# A minibinder for nucleoid-associated protein HY257_01900

The target is nucleoid-associated protein HY257_01900 from a Chloroflexota bacterium.

Target sequence: MAKGKGGGRGMPAPRNAARPANSQNMLQSLQQKMLEAQEALANDTIDVSVGGGAVTVVMSGKQELRELKISPEAMSAGDVDMLQDLIIAAVNEALGKSQELAARRISTVTGGLNLPGPT

Starting binder: DKEREKRYVKVVAEIIERLWKQADDPKDKKYVAALMKLFLKRVKKMGNPDPVAKAVKVYNKLKKEAKEEGDDDDFDDFDEDD

Every structure and binding effect described here is predicted; nothing has been measured.

## Across both binder helices

Flag on binder edits p.Arg7Gln/p.Glu14Gln/p.Tyr31Phe: predicted affinity loss. In the parent, here the starting design, Arg7 lies against target Gln63 and Leu95, and Glu14 against target Leu65. Tyr31 covers the target patch from Met75 to Leu83 and hydrogen-bonds to the backbone of Asp79, which phenylalanine cannot do. The mutant has no reliable docked model, and no single edit can be blamed.

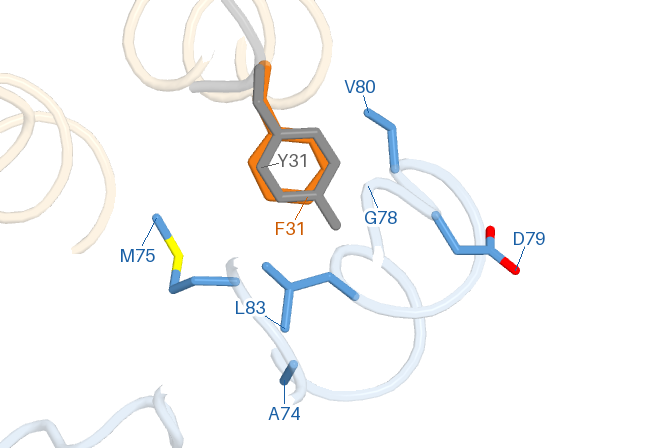
The p.Tyr31Phe edit near target Met75, Asp79 and Leu83, with the old side chain gray, the new one orange and target residues blue. Throughout, dashed lines are the polar contacts of just the one model drawn; some don't hold up in repeat predictions, and the text doesn't count them.

Following p.Tyr8Ala/p.Arg18Lys/p.Arg42Phe, the binder is predicted to bind more weakly. The parent's Tyr8 rests on target Ile88 and Val91, Arg18 on Leu65, and Arg42 on Ile88 while forming a salt bridge with Asp85. The mutant cannot be placed with confidence. Removing the ring at 8 or the charge at 42 could each contribute.

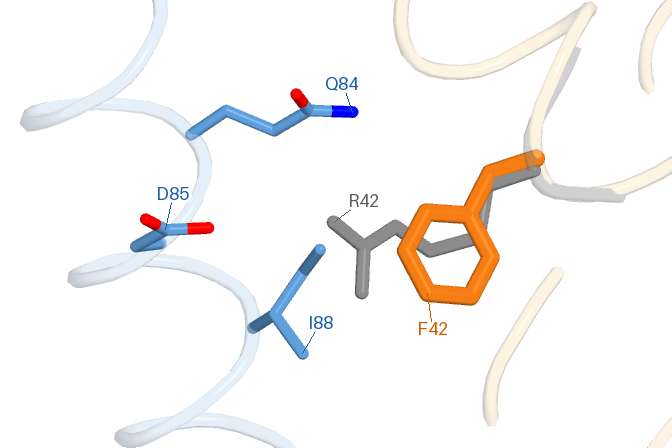
The p.Arg42Phe edit, laid onto the parent's pose, with target Gln84, Asp85 and Ile88.

## Helix 2 beside target Val80

In the binder, p.Val32Leu/p.Leu38Tyr is expected to weaken binding. Val32 only grazes target Met75, while Leu38 touches target Val80 and makes a backbone hydrogen bond to Gln84. Both replacements are larger, so crowding is plausible, but the mutant's position is too uncertain to show it.

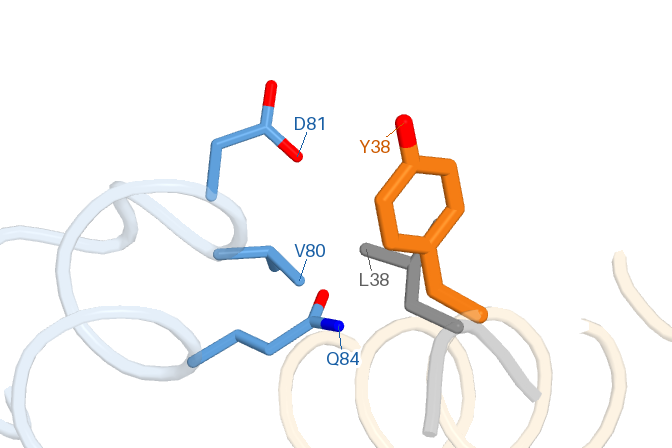
The p.Leu38Tyr edit beside target Val80, Asp81 and Gln84.

Against the parent, p.Leu38Ala is predicted to be stronger. Alanine gives up the contact with target Val80 but keeps the backbone hydrogen bond to Gln84, and binder Tyr8 gains a contact with target Asn92. A small, helix-favoring residue may let the binder settle more comfortably, which would also fit the result with tyrosine. This mutant becomes the parent.

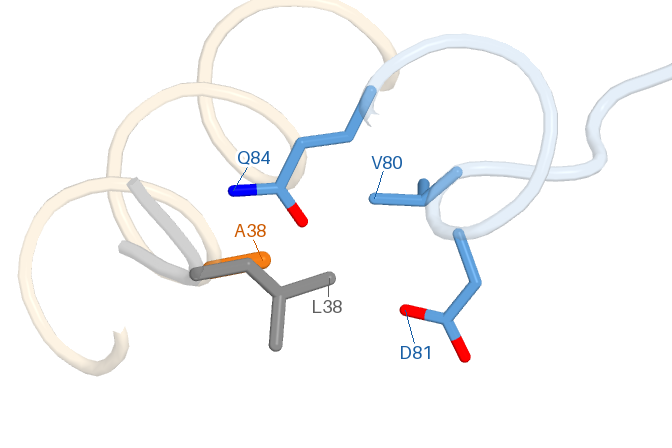
The p.Leu38Ala edit beside target Val80, Asp81 and Gln84.

Flag on p.Ala34Val/p.Leu35Lys: a large predicted affinity loss. The parent's Ala34 just brushes target Val80, whereas Leu35 nestles among Val80, Leu83 and Gln84. No dependable pose emerges for the mutant. A charge in that largely hydrophobic site is the likelier cause, although β-branched valine is also a poorer helix former than alanine. Both edits are dropped.

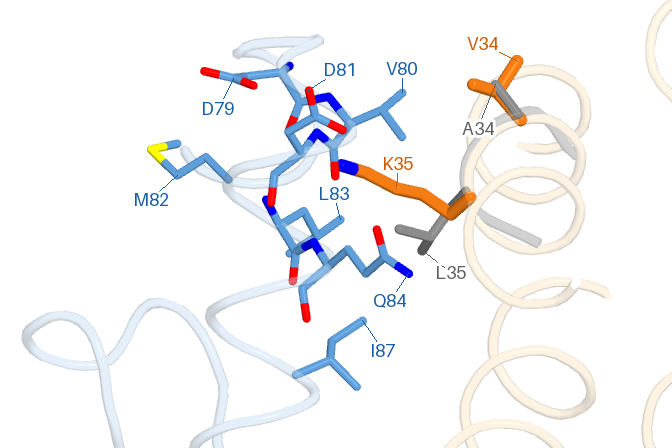
The p.Ala34Val/p.Leu35Lys edits, laid onto the parent's pose, with target Val80, Leu83, Gln84 and Ile87.

## The hydrophobic face and its margins

Following p.Tyr8Leu/p.Tyr31Phe, the binder is predicted to bind more strongly. Leu8 keeps the tyrosine's contacts with target Ile88 and Asn92 and adds Val91. Phe31 loses the hydrogen bonds to the backbone of target Ala74 and Asp79 but covers the same patch, so those bonds appear dispensable. Either edit may supply the gain, and both are carried forward.

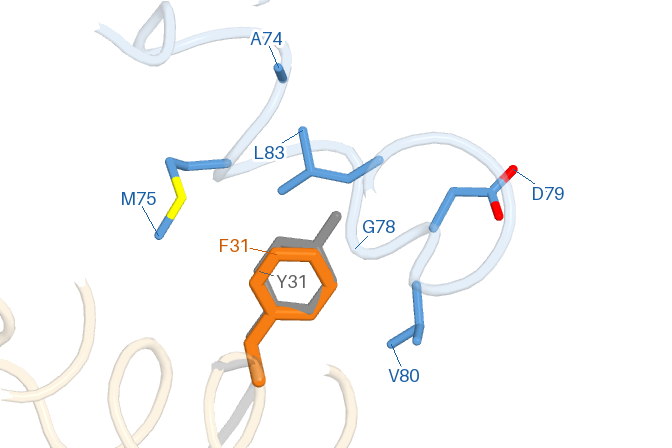
The p.Tyr31Phe edit among target Ala74, Met75, Asp79, Val80 and Leu83.

The edit p.Ile15Glu is expected to weaken binding sharply. Binder Ile15, in helix 1, sits in a hydrophobic cluster of target Leu65, Leu68 and Ile87. With glutamate there, the model finds no convincing arrangement of the complex. Burying a carboxylate among side chains that cannot replace its water is the probable cost, and the parent stays.

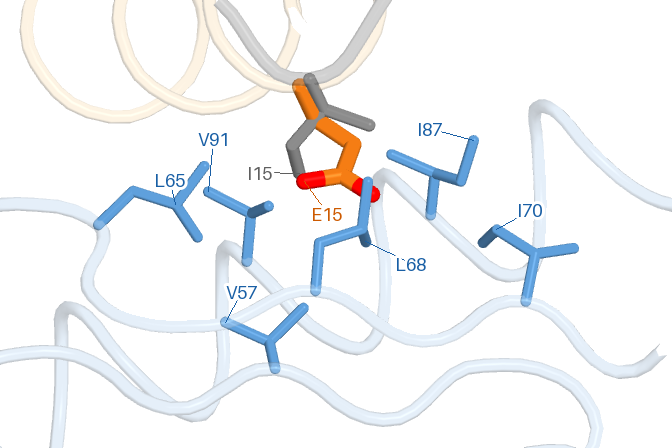
The p.Ile15Glu edit, laid onto the parent's pose, with target Leu65, Leu68 and Ile87.

Against the parent, p.Val11Asn is predicted to be about equivalent. Binder Val11 touches target Met59 and Val91; asparagine keeps only Val91, while the neighboring binder Val12 picks up target Ile88. That new contact may offset the lost one in this parent. The edit is not kept.

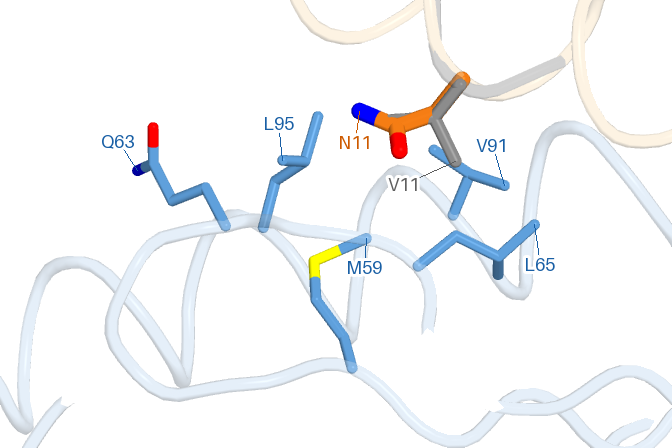
The p.Val11Asn edit near target Met59, Leu65 and Val91.

Flag on p.Arg4Gln: little predicted change in affinity. Arg4, near the start of binder helix 1, hydrogen-bonds to the backbone of target Asn92 and leans on Leu95. Glutamine holds no lasting contact. Exposed interactions at the rim compete with water, which may explain why they count for so little. The parent keeps Arg4.

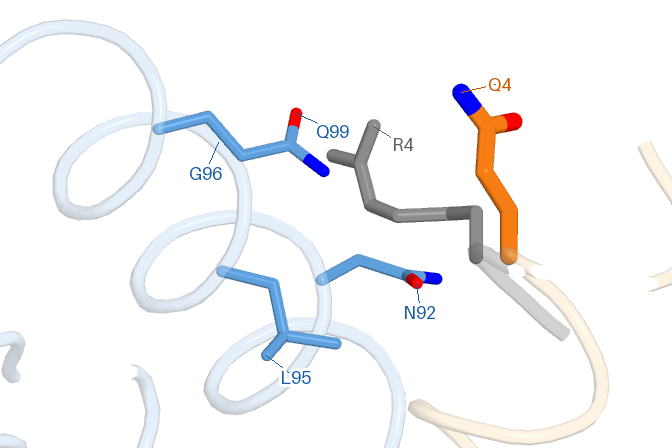
The p.Arg4Gln edit near target Asn92, Leu95 and Gln99.

## Near target Ile70 and Leu83

Following p.Arg4His/p.Leu19Tyr, the binder is predicted to bind far more weakly. His4 still hydrogen-bonds to target Asn92 and touches Leu95, and binder Val12 gains target Ile88. At the other end of helix 1, Leu19 lies on target Leu68 and Ile70, whereas Tyr19 trades Leu68 for Met75. Since position 4 tolerates glutamine, a poorly fitting tyrosine is the main suspect, though it is not tested alone.

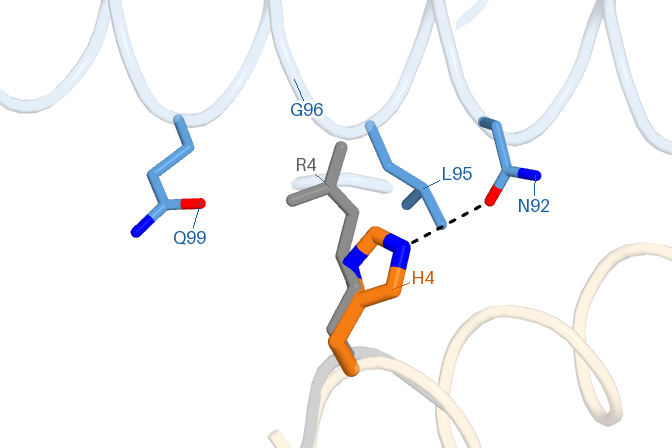
The p.Arg4His edit near target Asn92, Leu95 and Gln99.

In the binder, p.Leu19Ile/p.Leu35Phe is expected to weaken binding greatly. Ile19 keeps target Leu68 and Ile70. Phe35 keeps the leucine's partners and adds target Ile87 and a backbone hydrogen bond to Gln84. Elsewhere, binder Arg4 loses target Leu95 and binder Phe39 loses target Ile88. These contacts do not explain so large a drop; altered side-chain shape may strain the fit. Both leucines stay.

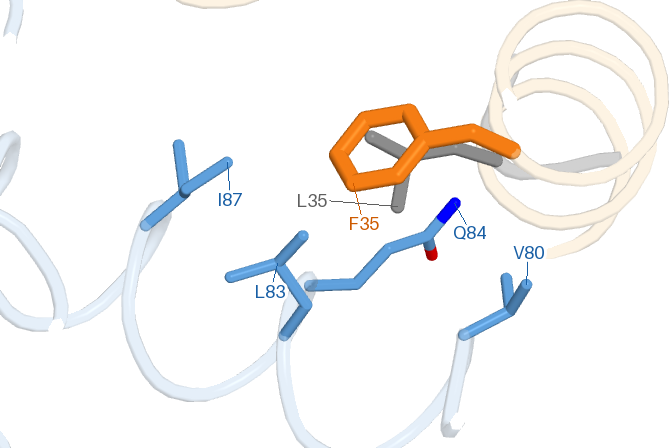
The p.Leu35Phe edit among target Val80, Leu83, Gln84 and Ile87.

## Around target Val91 and Leu95

Against the parent, p.Leu8Phe/p.Arg18Met/p.Pro51Ala is predicted to be stronger. Phe8 keeps target Ile88, Val91 and Asn92 and extends to Leu95. Met18 gives up arginine's hydrogen bond to the backbone of target Leu65 but lies on both Leu65 and Leu68. Position 51, in binder helix 3, has no stable target contact before or after. Binder Arg4 loses target Asn92 and Leu95, and binder Glu14 loses Leu65. Wider hydrophobic coverage may outweigh these losses, or alanine may steady helix 3. All three edits enter the parent.

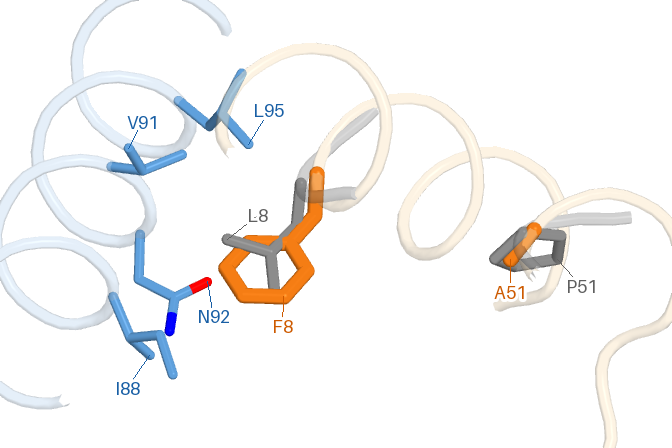
The p.Leu8Phe/p.Pro51Ala edits, with target Ile88, Val91, Asn92 and Leu95.

Flag on p.Val11Asn in this new parent: a large predicted affinity loss. Valine's contacts with target Met59 and Val91 give way to glancing ones, although binder Asp28 gains target Met75. The same edit was neutral earlier, when asparagine still held Val91. Perhaps the larger Phe8, a helical turn away, leaves less room to adjust, but that link is untested. Val11 stays.

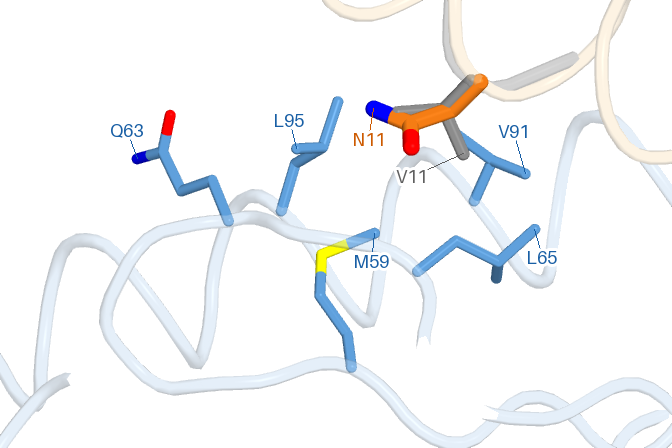
The p.Val11Asn edit near target Met59, Gln63, Leu65, Val91 and Leu95.

## The rim and the target Met75 patch

Following p.Arg4Gln/p.Phe39His, the binder is predicted to bind about as strongly as before. Position 4 hydrogen-bonds to target Gln99 with either side chain. Phe39 rests on target Gln84, which His39 only skims. Binder Arg42 loses its hydrogen bond to Gln84 and its salt bridge with Asp85, while binder Leu35 gains target Leu83 and Ala38 regains its backbone bond to Gln84. These shifts may roughly cancel, and neither edit is kept.

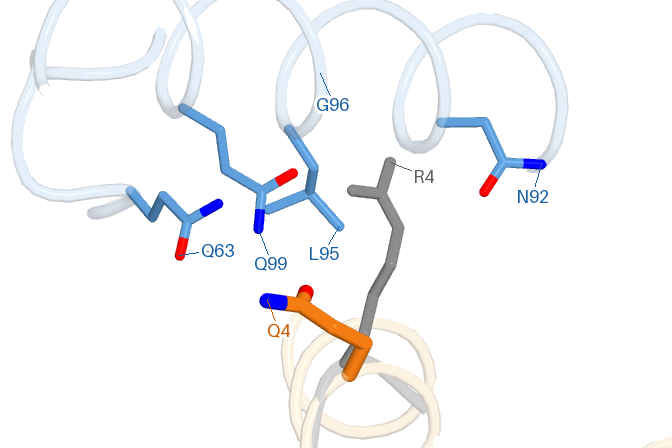
The p.Arg4Gln edit near target Asn92, Leu95 and Gln99.

The edit p.Arg7Glu is expected to weaken binding severely. Binder Arg7 lies against target Leu95, while glutamate makes no persistent contact, and binder Asp28 gaining target Met75 does not compensate. Arginine's long side chain may shield the edge of the hydrophobic face. The charge reversal could also matter, although no salt bridge to the target is lost. Arg7 stays.

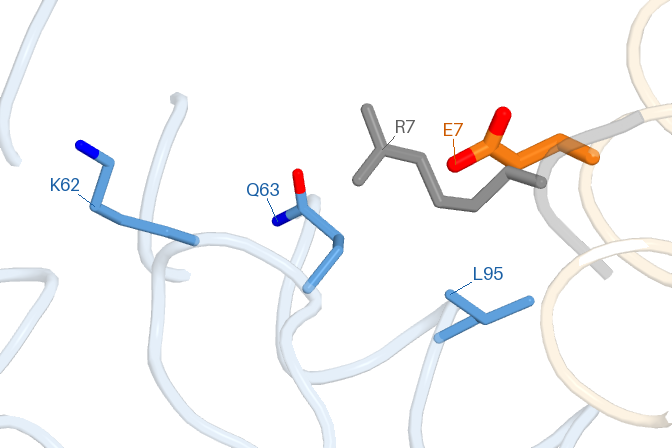
The p.Arg7Glu edit near target Lys62, Gln63 and Leu95.

Against the parent, p.Phe31Leu/p.Phe39His/p.Lys54Ile is predicted to be stronger. Leu31 lets go of target Asp79 but keeps Met75, Gly78, Val80 and Leu83. His39 again only skims target Gln84, and binder Arg42 again loses its polar bonds. Position 54, in helix 3, stays off the interface. Binder Met18, Asp28 and Ala34 gain target Glu67, Met75 and Val80, respectively. The smaller leucine may let helix 2 sit closer, or Ile54 may stabilize the fold; neither is isolated. All three edits are kept.

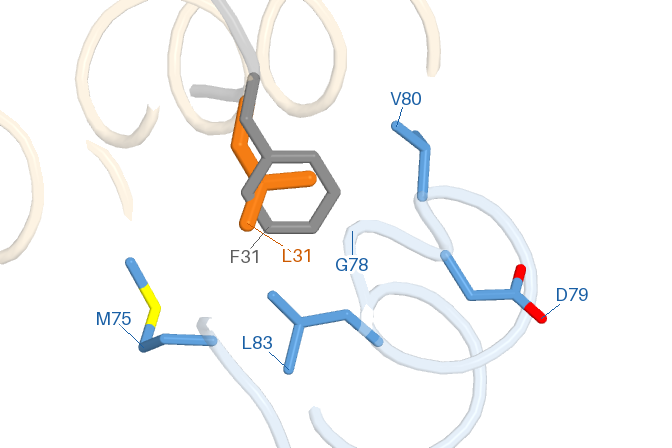
The p.Phe31Leu edit among target Met75, Gly78, Asp79, Val80 and Leu83.

## What the predictions favor

That last mutant is the best design, with a confidently modelled interface and far stronger predicted binding than the start. It carries p.Tyr8Phe/p.Arg18Met/p.Tyr31Leu/p.Leu38Ala/p.Phe39His/p.Pro51Ala/p.Lys54Ile.

Final binder: DKEREKRFVKVVAEIIEMLWKQADDPKDKKLVAALMKAHLKRVKKMGNPDAVAIAVKVYNKLKKEAKEEGDDDDFDDFDEDD

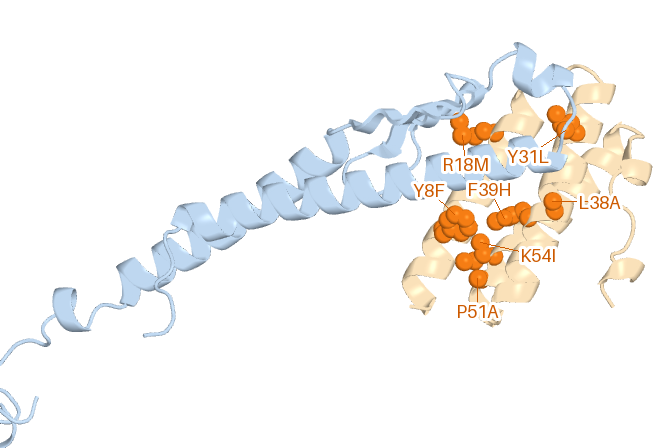
The final complex, with the target pale blue, the binder pale orange and side chains that differ from the start as orange spheres.

The predictions favor a mostly hydrophobic interface carried by two binder helices. On helix 1, they favor Phe8 over target Ile88, Val91 and Leu95, with Val11 and Val12 also on Val91. Ile15, Met18 and Leu19 cover the target's Leu65, Leu68 and Ile70, and the long Arg7 belongs beside Leu95. On helix 2, they favor leucines at 31 and 35 against the target surface from Met75 to Ile87, and a small residue at 38 beside Gln84. The support is firmest at 7, 15 and 38, where single edits give clear answers; most other preferences come from combined edits.

Polar bonds from binder positions 4, 18, 31 and 42 appear expendable. The predictions disfavor glutamate at 7 or 15 and, depending on the parent, asparagine at 11. With less certainty, they also argue against lysine at 35 and aromatic rings at 19, 35 or 38, even where a ring adds contacts.